# Editing an antibody Fv against a DUF3006 domain-containing protein

Target, from Oscillospiraceae (residues unprefixed): MTVEEYWSVDRLEGETAVCQDDGGALHLLPLDQLDFVVQESDVLRRTESGWALDPEEKKRRQQRAEALLRRLEGRR

Starting Fv (heavy chain H:, light chain L:, each numbered sequentially): VH: QVQLVESGGGLIQPGGSLRLSCAVSGFTIRNYLMTWVRQAPGKGLEWVSVIQDEPLREYADSVVGRFTISRDNSKNTLYLQMNSLRAEDTAVYYCASINIAYSDVFGFGYWGQGTLVTVSS VL: DIQMTQSPSTLSASVGDRVTITCRASQSISNELAWYQQKPGKAPKLLIYDASSLRSGVPSRFSGSGSGTEFTLTISSLQPDDFATYYCQQLGYSDPFTFGQGTKVDIK

Folding the sequences together gives this model.
Amino acid sequence: MTVEEYWSVDRLEGETAVCQDDGGALHLLPLDQLDFVVQESDVLRRTESGWALDPEEKKRRQQRAEALLRRLEGRR
Amino acid sequence: QVQLVESGGGLIQPGGSLRLSCAVSGFTIRNYLMTWVRQAPGKGLEWVSVIQDEPLREYADSVVGRFTISRDNSKNTLYLQMNSLRAEDTAVYYCASINIAYSDVFGFGYWGQGTLVTVSS
Amino acid sequence: DIQMTQSPSTLSASVGDRVTITCRASQSISNELAWYQQKPGKAPKLLIYDASSLRSGVPSRFSGSGSGTEFTLTISSLQPDDFATYYCQQLGYSDPFTFGQGTKVDIK
């Protein structure tokens, strides 16, 4: 139905997750809309019923970031 | 929404020092690579320095030993201490950021509007 | 260190023209290349990352292509808002973040 859409959790403020999309826009996600716990840096994937944790995408993004960081550190 | 505001620029003589600040609102700088990028008048963009929450700090060869990047996560603020300033350091200094915690977008996605540093006798 | 060379340094174009700007890296950078637009007195804006990925909110007339050492930014139909200077940038190879020298797109 839809193209893959991801929001990542920047921080929690009270009962709201402040999320960022890949274009850099911020979104407010009420925690009471979720039936799971979210943490800072979690990646959420859009579903037909709302949002789901996507730990595989989080891991992939972390691995890309680690590769960038290793290149930066390795130049020394 | 998201805002990066540089401050601390000004006119300084060669050999002097300035400290630049970049106050960030809208995102938590702890989760980003934070950078300084400068642009001399009429010239192109030049990367200056990068900091990550772990103790990674890197500097362009033209500034290493003279500039020190730092951050205060509790104030959500990035700093650049510039010592032993030279005329060739004259530029607009921008702060910019890459999200490395949870984004697939590896480019400088957020920029401040810059602060001018003029080094002249 | 990686050299990033853009061509042309300047170009003149009319509204509606197809504009192509090239960026050459002195060694392979895979697809780790970004494109920025900058207008006078303003900060750069990220247009394209990973060589060809369009940032959300950037008009679809912008596109990027290439990998390895040669990359292009294309504006399919130039608009008045597109008169600006464009920079390519490598991310994370040998020297952390090298920019090209810029390409100024002027009105003809």
């Amino acid at each position: 139905m839809t193209v893959e859409e991801y929001w990542s959790v920047d921080r929690l403020e009270g009962e709201t997750a402040v999320c960022q999309d890949d274009g850099g826009a911020l979104h407010l996600l009420p925690l009471d809309q979720l039936d799971f716990v979210v943490q800072e840096s979690d990646v959420l994937r859009r579903t037909e019923s709302g949002w789901a944790l996507d730990p595989e995408e989080k891991k992939r993004r972390q691995q890309r970031a680690e590769a960038l960081l290793r290149r930066l550190e390795g130049r020394r | 929404q998201v805002q990066l505001v540089e401050s601390g620029g000004g006119l300084i003589q060669p050999g002097g020092s300035l400290r630049l600040s970049c106050a960030v609102s809208g995102f938590t700088i702890r989760n980003y690579l934070m950078t300084w990028v400068r642009q001399a008048p009429g010239k192109g963009l030049e990367w200056v320095s990068v900091i990550q929450d772990e103790p990674l700090r890197e500097y362009a060869d033209s500034v290493v030993g003279r500039f020190t990047i730092s951050r205060d996560n509790s104030k959500n603020t990035l700093y650049l201490q510039m010592n032993s300033l030279r005329a060739e350091d004259t530029a607009v200094y921008y702060c910019a950021s890459i999200n490395i915690a949870y984004s697939d977008v590896f480019g400088f996605g957020y920029w401040g509007q810059g602060t001018l540093v003029t080094v002249s006798s | 260190d990686i050299q990033m060379t853009q061509s042309p340094s300047t170009l003149s174009a009319s509204v509606g023209d197809r504009v192509t700007i090239t960026c050459r890296a002195s060694q392979s950078i895979s697809n780790e290349l970004a494109w920025y637009q900058q207008k006078p007195g303003k900060a750069p804006k990220l247009l394209i990352y990973d060589a060809s990925s369009l940032r959300s909110g950037v008009p679809s007339r912008f596109s990027g292509s290439g990998s390895g050492t040669e990359f292009t930014l294309t504006i399919s139909s130039l608009q008045p808002d597109d008169f600006a200077t464009y920079y390519c940038q490598q991310l994370g190879y040998s020297d952390p973040f090298t920019f090209g020298q810029g390409t100024k797109v002027d009105i003809k």

All structures and outcomes here come from prediction rather than measurement.

## H:Y32H, H:E58Q, H:I100L and H:A101L

Q: What's the predicted binding outcome of these edits?

A: An improvement, and all four carry forward. In CDR-H2, H:Gln58 trades salt bridges with Arg75 and Arg76 for a hydrogen bond to Leu72's backbone. H:His32 loses tyrosine's bond to Gln20, H:Leu100 still meets Leu69, and H:Leu101 only grazes Gln62. These contacts don't explain the gain or single out an edit.

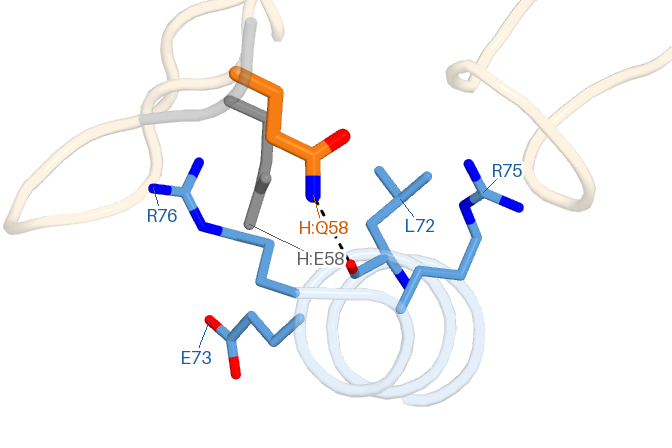
H:E58Q near Leu72, Arg75 and Arg76, with the old side chain gray, the new orange and target residues blue. Here and below, any dashes link polar atoms that lie close in one sampled model; a bond that most other predictions lack is treated as absent in the text.

## L:L91I

Q: Where does this candidate stand against the running best?

A: Level in predicted binding, so it is set aside. This CDR-L3 position loses a backbone hydrogen bond to Arg71, apparently at little cost.

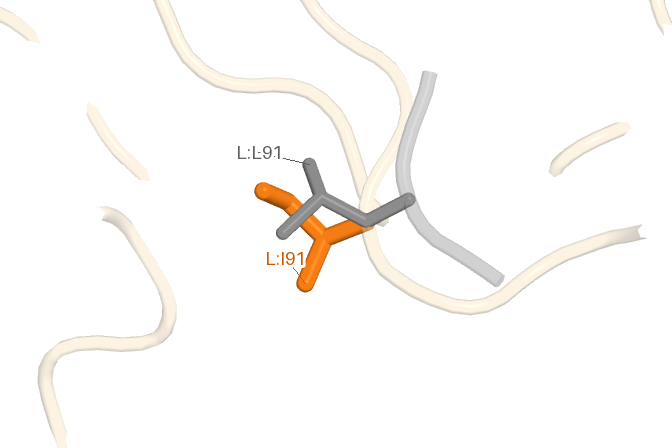
L:L91I, with no target residue close enough to draw.

## H:L100F

Q: Is H:L100F worth pursuing?

A: Not for binding, which is predicted to be unchanged. The CDR-H3 ring reaches Ala65 as well as Leu69, but H:Tyr102 loses packing against Val9 and Asp10, perhaps offsetting that.

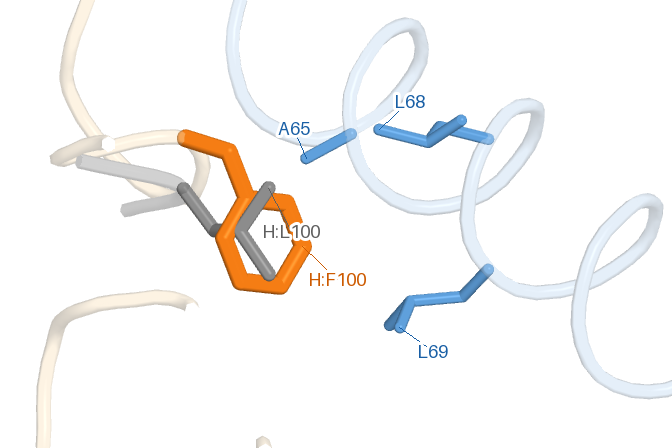
H:L100F beside Ala65, Leu68 and Leu69.

## H:Y102T

Q: Is this candidate a stronger binder than the running best, or a weaker one?

A: Stronger, by prediction, and the edit stays. Tyrosine lay against Ser8, Val9, Asp10 and Ser41 and hydrogen-bonded to Glu40 and Arg61; threonine hardly reaches the target. Yet new hydrogen bonds join H:Asn31 to Asp10, H:Leu101 to Arg61 and H:Ser103 to Asp22. Removing the ring may let its neighbours settle.

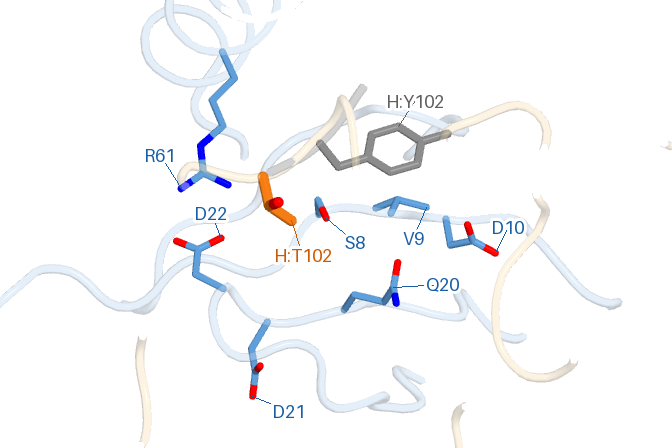
H:Y102T near Ser8, Asp10, Asp22 and Arg61.

## H:L33Y, H:V105Y, L:E32Y and L:S94E

Q: What do these edits do to predicted binding?

A: They reduce it sharply and are dropped. H:Tyr33 adds contact with Leu68, H:Tyr105 shifts from Ala65 toward Arg61, and L:Glu94 gains a backbone bond to Arg75. L:Tyr32 replaces a salt bridge to Arg71 with packing. Lost charge pairing or crowding along the helix could be responsible.

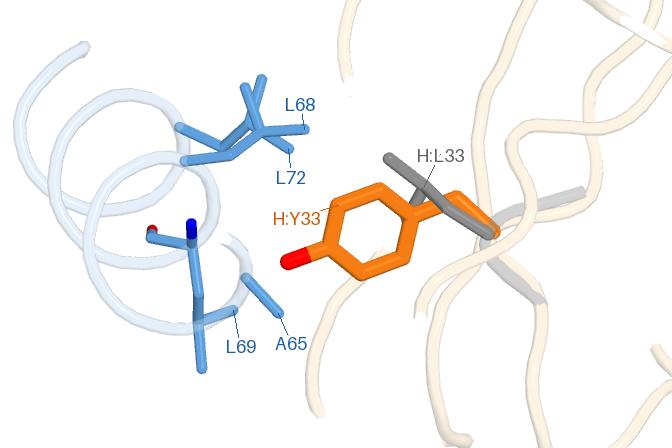
H:L33Y beside Ala65, Leu68, Leu69 and Leu72.

## L:L91F

Q: Where does L:L91F stand relative to the running best?

A: Level with it in the prediction, and not kept. Leucine only brushed Leu68. Phenylalanine's backbone bonds to Arg71, while L:Pro96 loses Leu72. The ring finds no evident use.

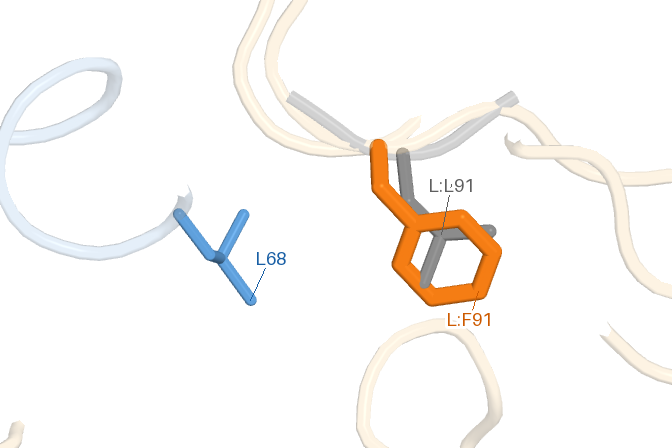
L:L91F near Leu68.

## L:L91I and L:P96A

Q: Is this pair worth pursuing?

A: Yes, it is predicted to bind better and becomes the running best. L:Ile91 stays peripheral, while L:Ala96 rests against Arg75 where proline met Leu72. Removing proline may relax CDR-L3. L:L91I alone was neutral in an earlier background, which points toward L:P96A without isolating it.

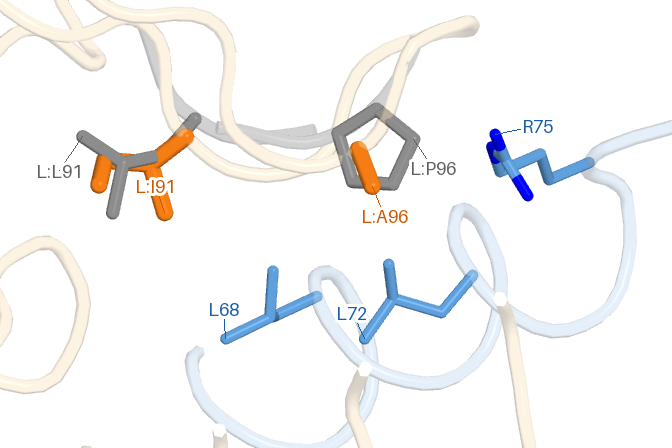
L:L91I and L:P96A near Leu68, Leu72 and Arg75.

## L:D95A

Q: Does L:D95A make a stronger binder or a weaker one?

A: Neither; predicted binding is equivalent, so aspartate stays. It scarcely reached Arg75. Alanine contacts both Leu72 and Arg75, but L:Tyr93 loses Arg71 and L:Ser94 loses Arg75, possibly an even trade.

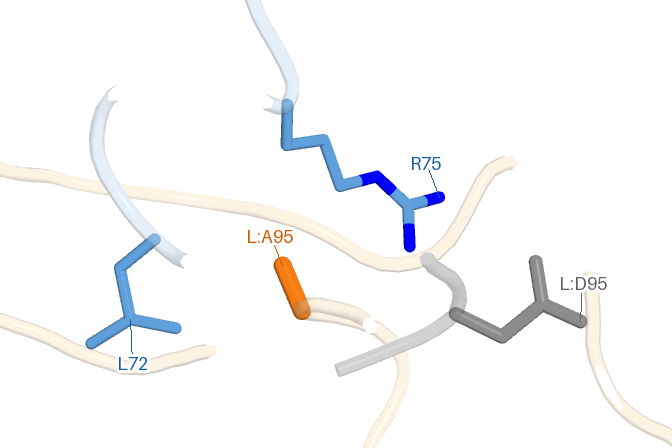
L:D95A near Leu72 and Arg75, with the old binder laid onto the new pose.

## H:Y59S and L:Y93Q

Q: What's the predicted outcome of this pair?

A: No meaningful shift, and neither is kept. H:Ser59 loses a backbone bond to Arg75, and L:Gln93 gives up most of tyrosine's contact with Arg71. Both interactions seem dispensable.

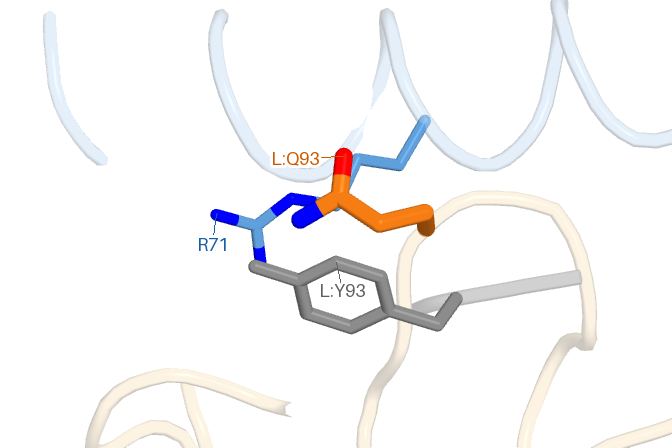
L:Y93Q beside Arg71.

## H:F27H, H:L33I, H:Y59R and H:T102N

Q: Where does this candidate stand against the running best?

A: Behind it in predicted binding, so it is discarded. H:His27 gains a hydrogen bond to Gln20, and H:Asn102 bonds to Ser8 and Asp21. However, H:Ile33 loses Leu72, H:Arg59 loses Arg75, and H:Asn31 loses Asp10's backbone. The new polar contacts may not repay those losses.

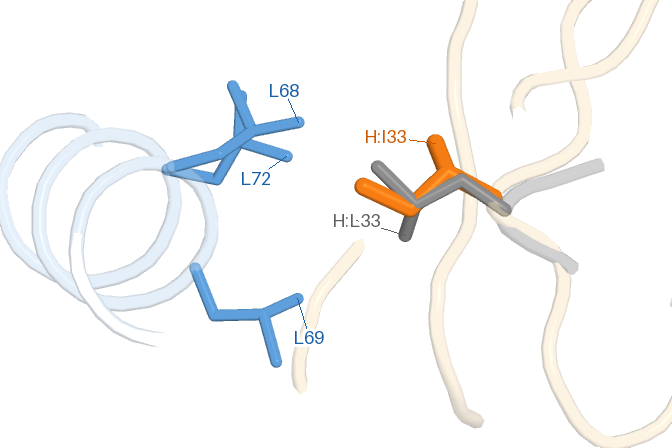
H:L33I beside Leu68, Leu69 and Leu72.

## H:N31H and L:G92W

Q: Are these edits worth pursuing?

A: Not for binding; the prediction is unchanged. In CDR-H1, H:His31 keeps hydrogen bonds to Glu40 and Asp10's backbone. L:Trp92 engages Arg71, which glycine merely skimmed, but L:Tyr93 lets go of it. One ring seems to substitute for another.

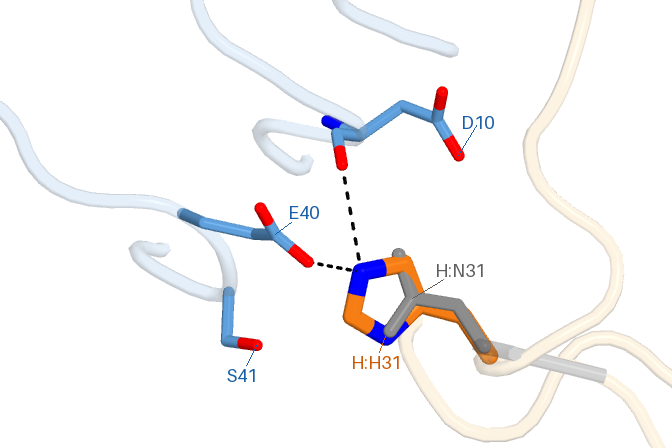
H:N31H beside Asp10, Glu40 and Ser41.

## H:Q52L and H:L100I

Q: Is this candidate stronger than the running best, or weaker?

A: Much weaker, by prediction, and it is dropped. H:Leu52 extends from Leu69 to Ala65 and Glu66, and H:Ile100 adds Gln62 to Ala65. Meanwhile H:Asn31 loses bonds to Glu40 and Asp10's backbone, and H:Val2 leaves Leu26. The added helix packing may shift the heavy chain unfavorably.

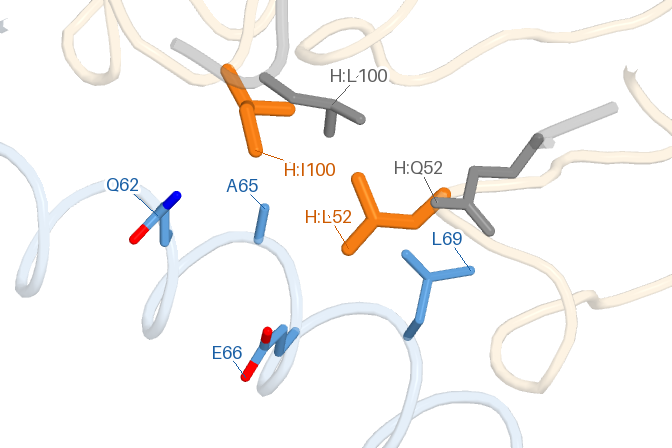
H:Q52L and H:L100I near Gln62, Ala65, Glu66 and Leu69.

## H:L56V and H:D104E

Q: What's the predicted effect of these conservative edits?

A: A reduction, so neither stays. H:Val56 still meets Leu72 and Glu73, and H:Glu104 remains marginal near Asp22. The losses lie elsewhere, notably H:Leu33's contacts with Leu68 and Leu69, suggesting an indirect effect.

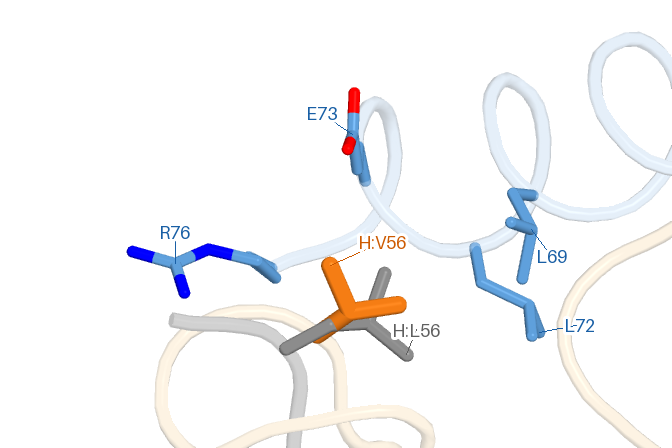
H:L56V near Leu69, Leu72, Glu73 and Arg76.

## H:N31K and H:S103D

Q: Where does this pair stand relative to the running best?

A: Level in the prediction, and not adopted. H:Lys31 forms a salt bridge with Glu40 but gives up Asp10. H:Asp103 pairs with Arg60, but loses serine's side-chain bond to Asp22 and approaches the like-charged Glu57. Gains and costs plausibly cancel.

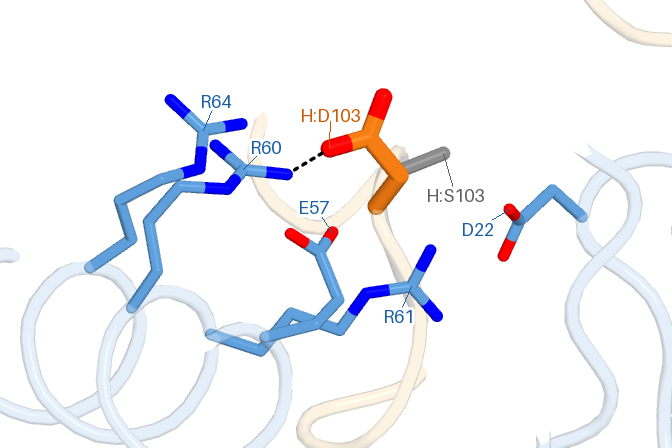
H:S103D among Asp22, Glu57, Arg60 and Arg64.

## H:V105D

Q: Is H:V105D worth pursuing?

A: No, it is predicted to bind far worse. Valine sat against Arg64 and Ala65, whereas aspartate holds no stable contact, and H:Ile98 loses Leu68. Despite the arginine, this spot appears to need nonpolar packing; a carboxylate is costly to strip of water.

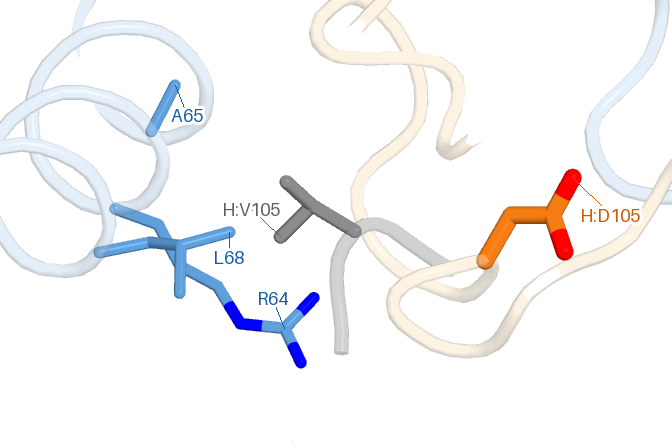
H:V105D near Arg64, Ala65 and Leu68.

## H:F27H, H:N31H, H:L56W and L:S94Y

Q: Do these edits make a stronger binder or a weaker one?

A: A weaker one in the prediction, so all are dropped. H:His27 gains a bond to Gln20, while H:His31 keeps Glu40 but loses Asp10. H:Trp56 and L:Tyr94 retain their predecessors' contacts. H:Leu33 again loses Leu68 and Leu69, which may contribute.

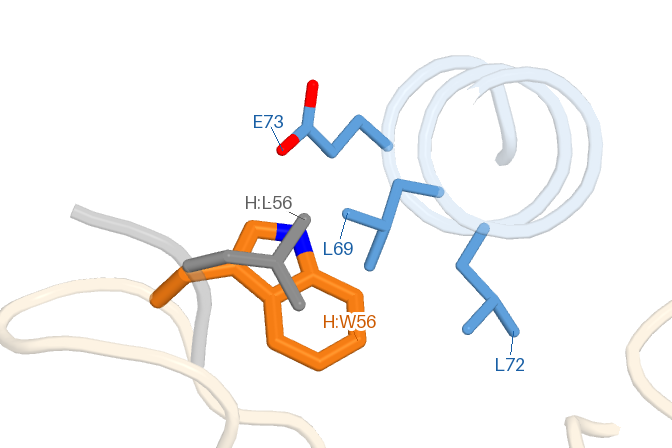
H:L56W beside Leu69, Leu72 and Glu73.

## H:L100I

Q: What's the predicted outcome of H:L100I alone?

A: A large reduction, so leucine stays. Both isomers contact Ala65, but H:Ile98 loses Leu68 and H:Leu101 loses its backbone bond to Ser8. Isoleucine branches nearer the backbone than leucine or the previously tolerated phenylalanine, which may distort CDR-H3. This edit could also account for the drop seen alongside H:Q52L.

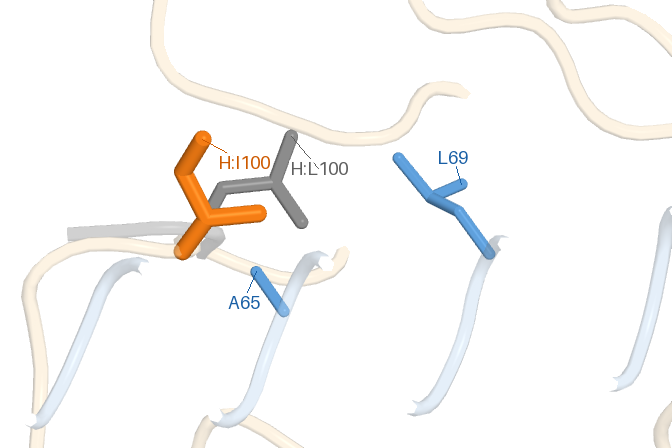
H:L100I beside Ala65 and Leu69.

## The overall best

The best design carries H:Y32H, H:E58Q, H:I100L, H:A101L, H:Y102T, L:L91I and L:P96A. It is predicted to bind far better than the start, with a confidently modelled interface.

Final sequence: VH: QVQLVESGGGLIQPGGSLRLSCAVSGFTIRNHLMTWVRQAPGKGLEWVSVIQDEPLRQYADSVVGRFTISRDNSKNTLYLQMNSLRAEDTAVYYCASINLLTSDVFGFGYWGQGTLVTVSS VL: DIQMTQSPSTLSASVGDRVTITCRASQSISNELAWYQQKPGKAPKLLIYDASSLRSGVPSRFSGSGSGTEFTLTISSLQPDDFATYYCQQIGYSDAFTFGQGTKVDIK

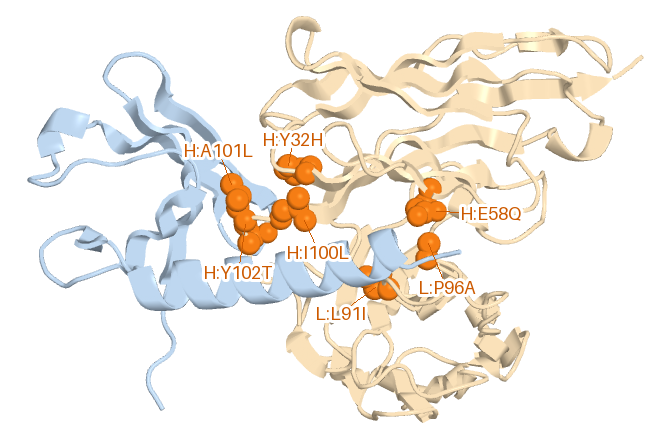
The final complex, with the target pale blue, the binder pale orange and changed side chains as orange spheres.

## What this target wants

The predictions favor nonpolar cover for the helix face formed by Ala65, Leu68, Leu69 and Leu72. It comes from H:Leu33, H:Leu56, H:Ile98, H:Leu100, H:Val105, H:Phe106 and L:Phe97. Along that face, the acidic L:Asp50 and L:Glu32 pair with Arg64 and Arg71.

On the target's strands and loops, polar partners prevail: H:Thr28 and H:Asn31 for Asp10, H:Arg30 for Glu40, H:Asn99 and H:Tyr110 for Gln20, and H:Ser103 for Asp22. Threonine is favored over tyrosine at H:102, and probably alanine over proline at L:96.

The predictions argue against aspartate at H:105, isoleucine at H:100 and, less certainly, combinations that loosen H:Leu33 from the helix. Extra rings or salt bridges bring no predicted gain in these candidates, where they often come at the expense of existing contacts.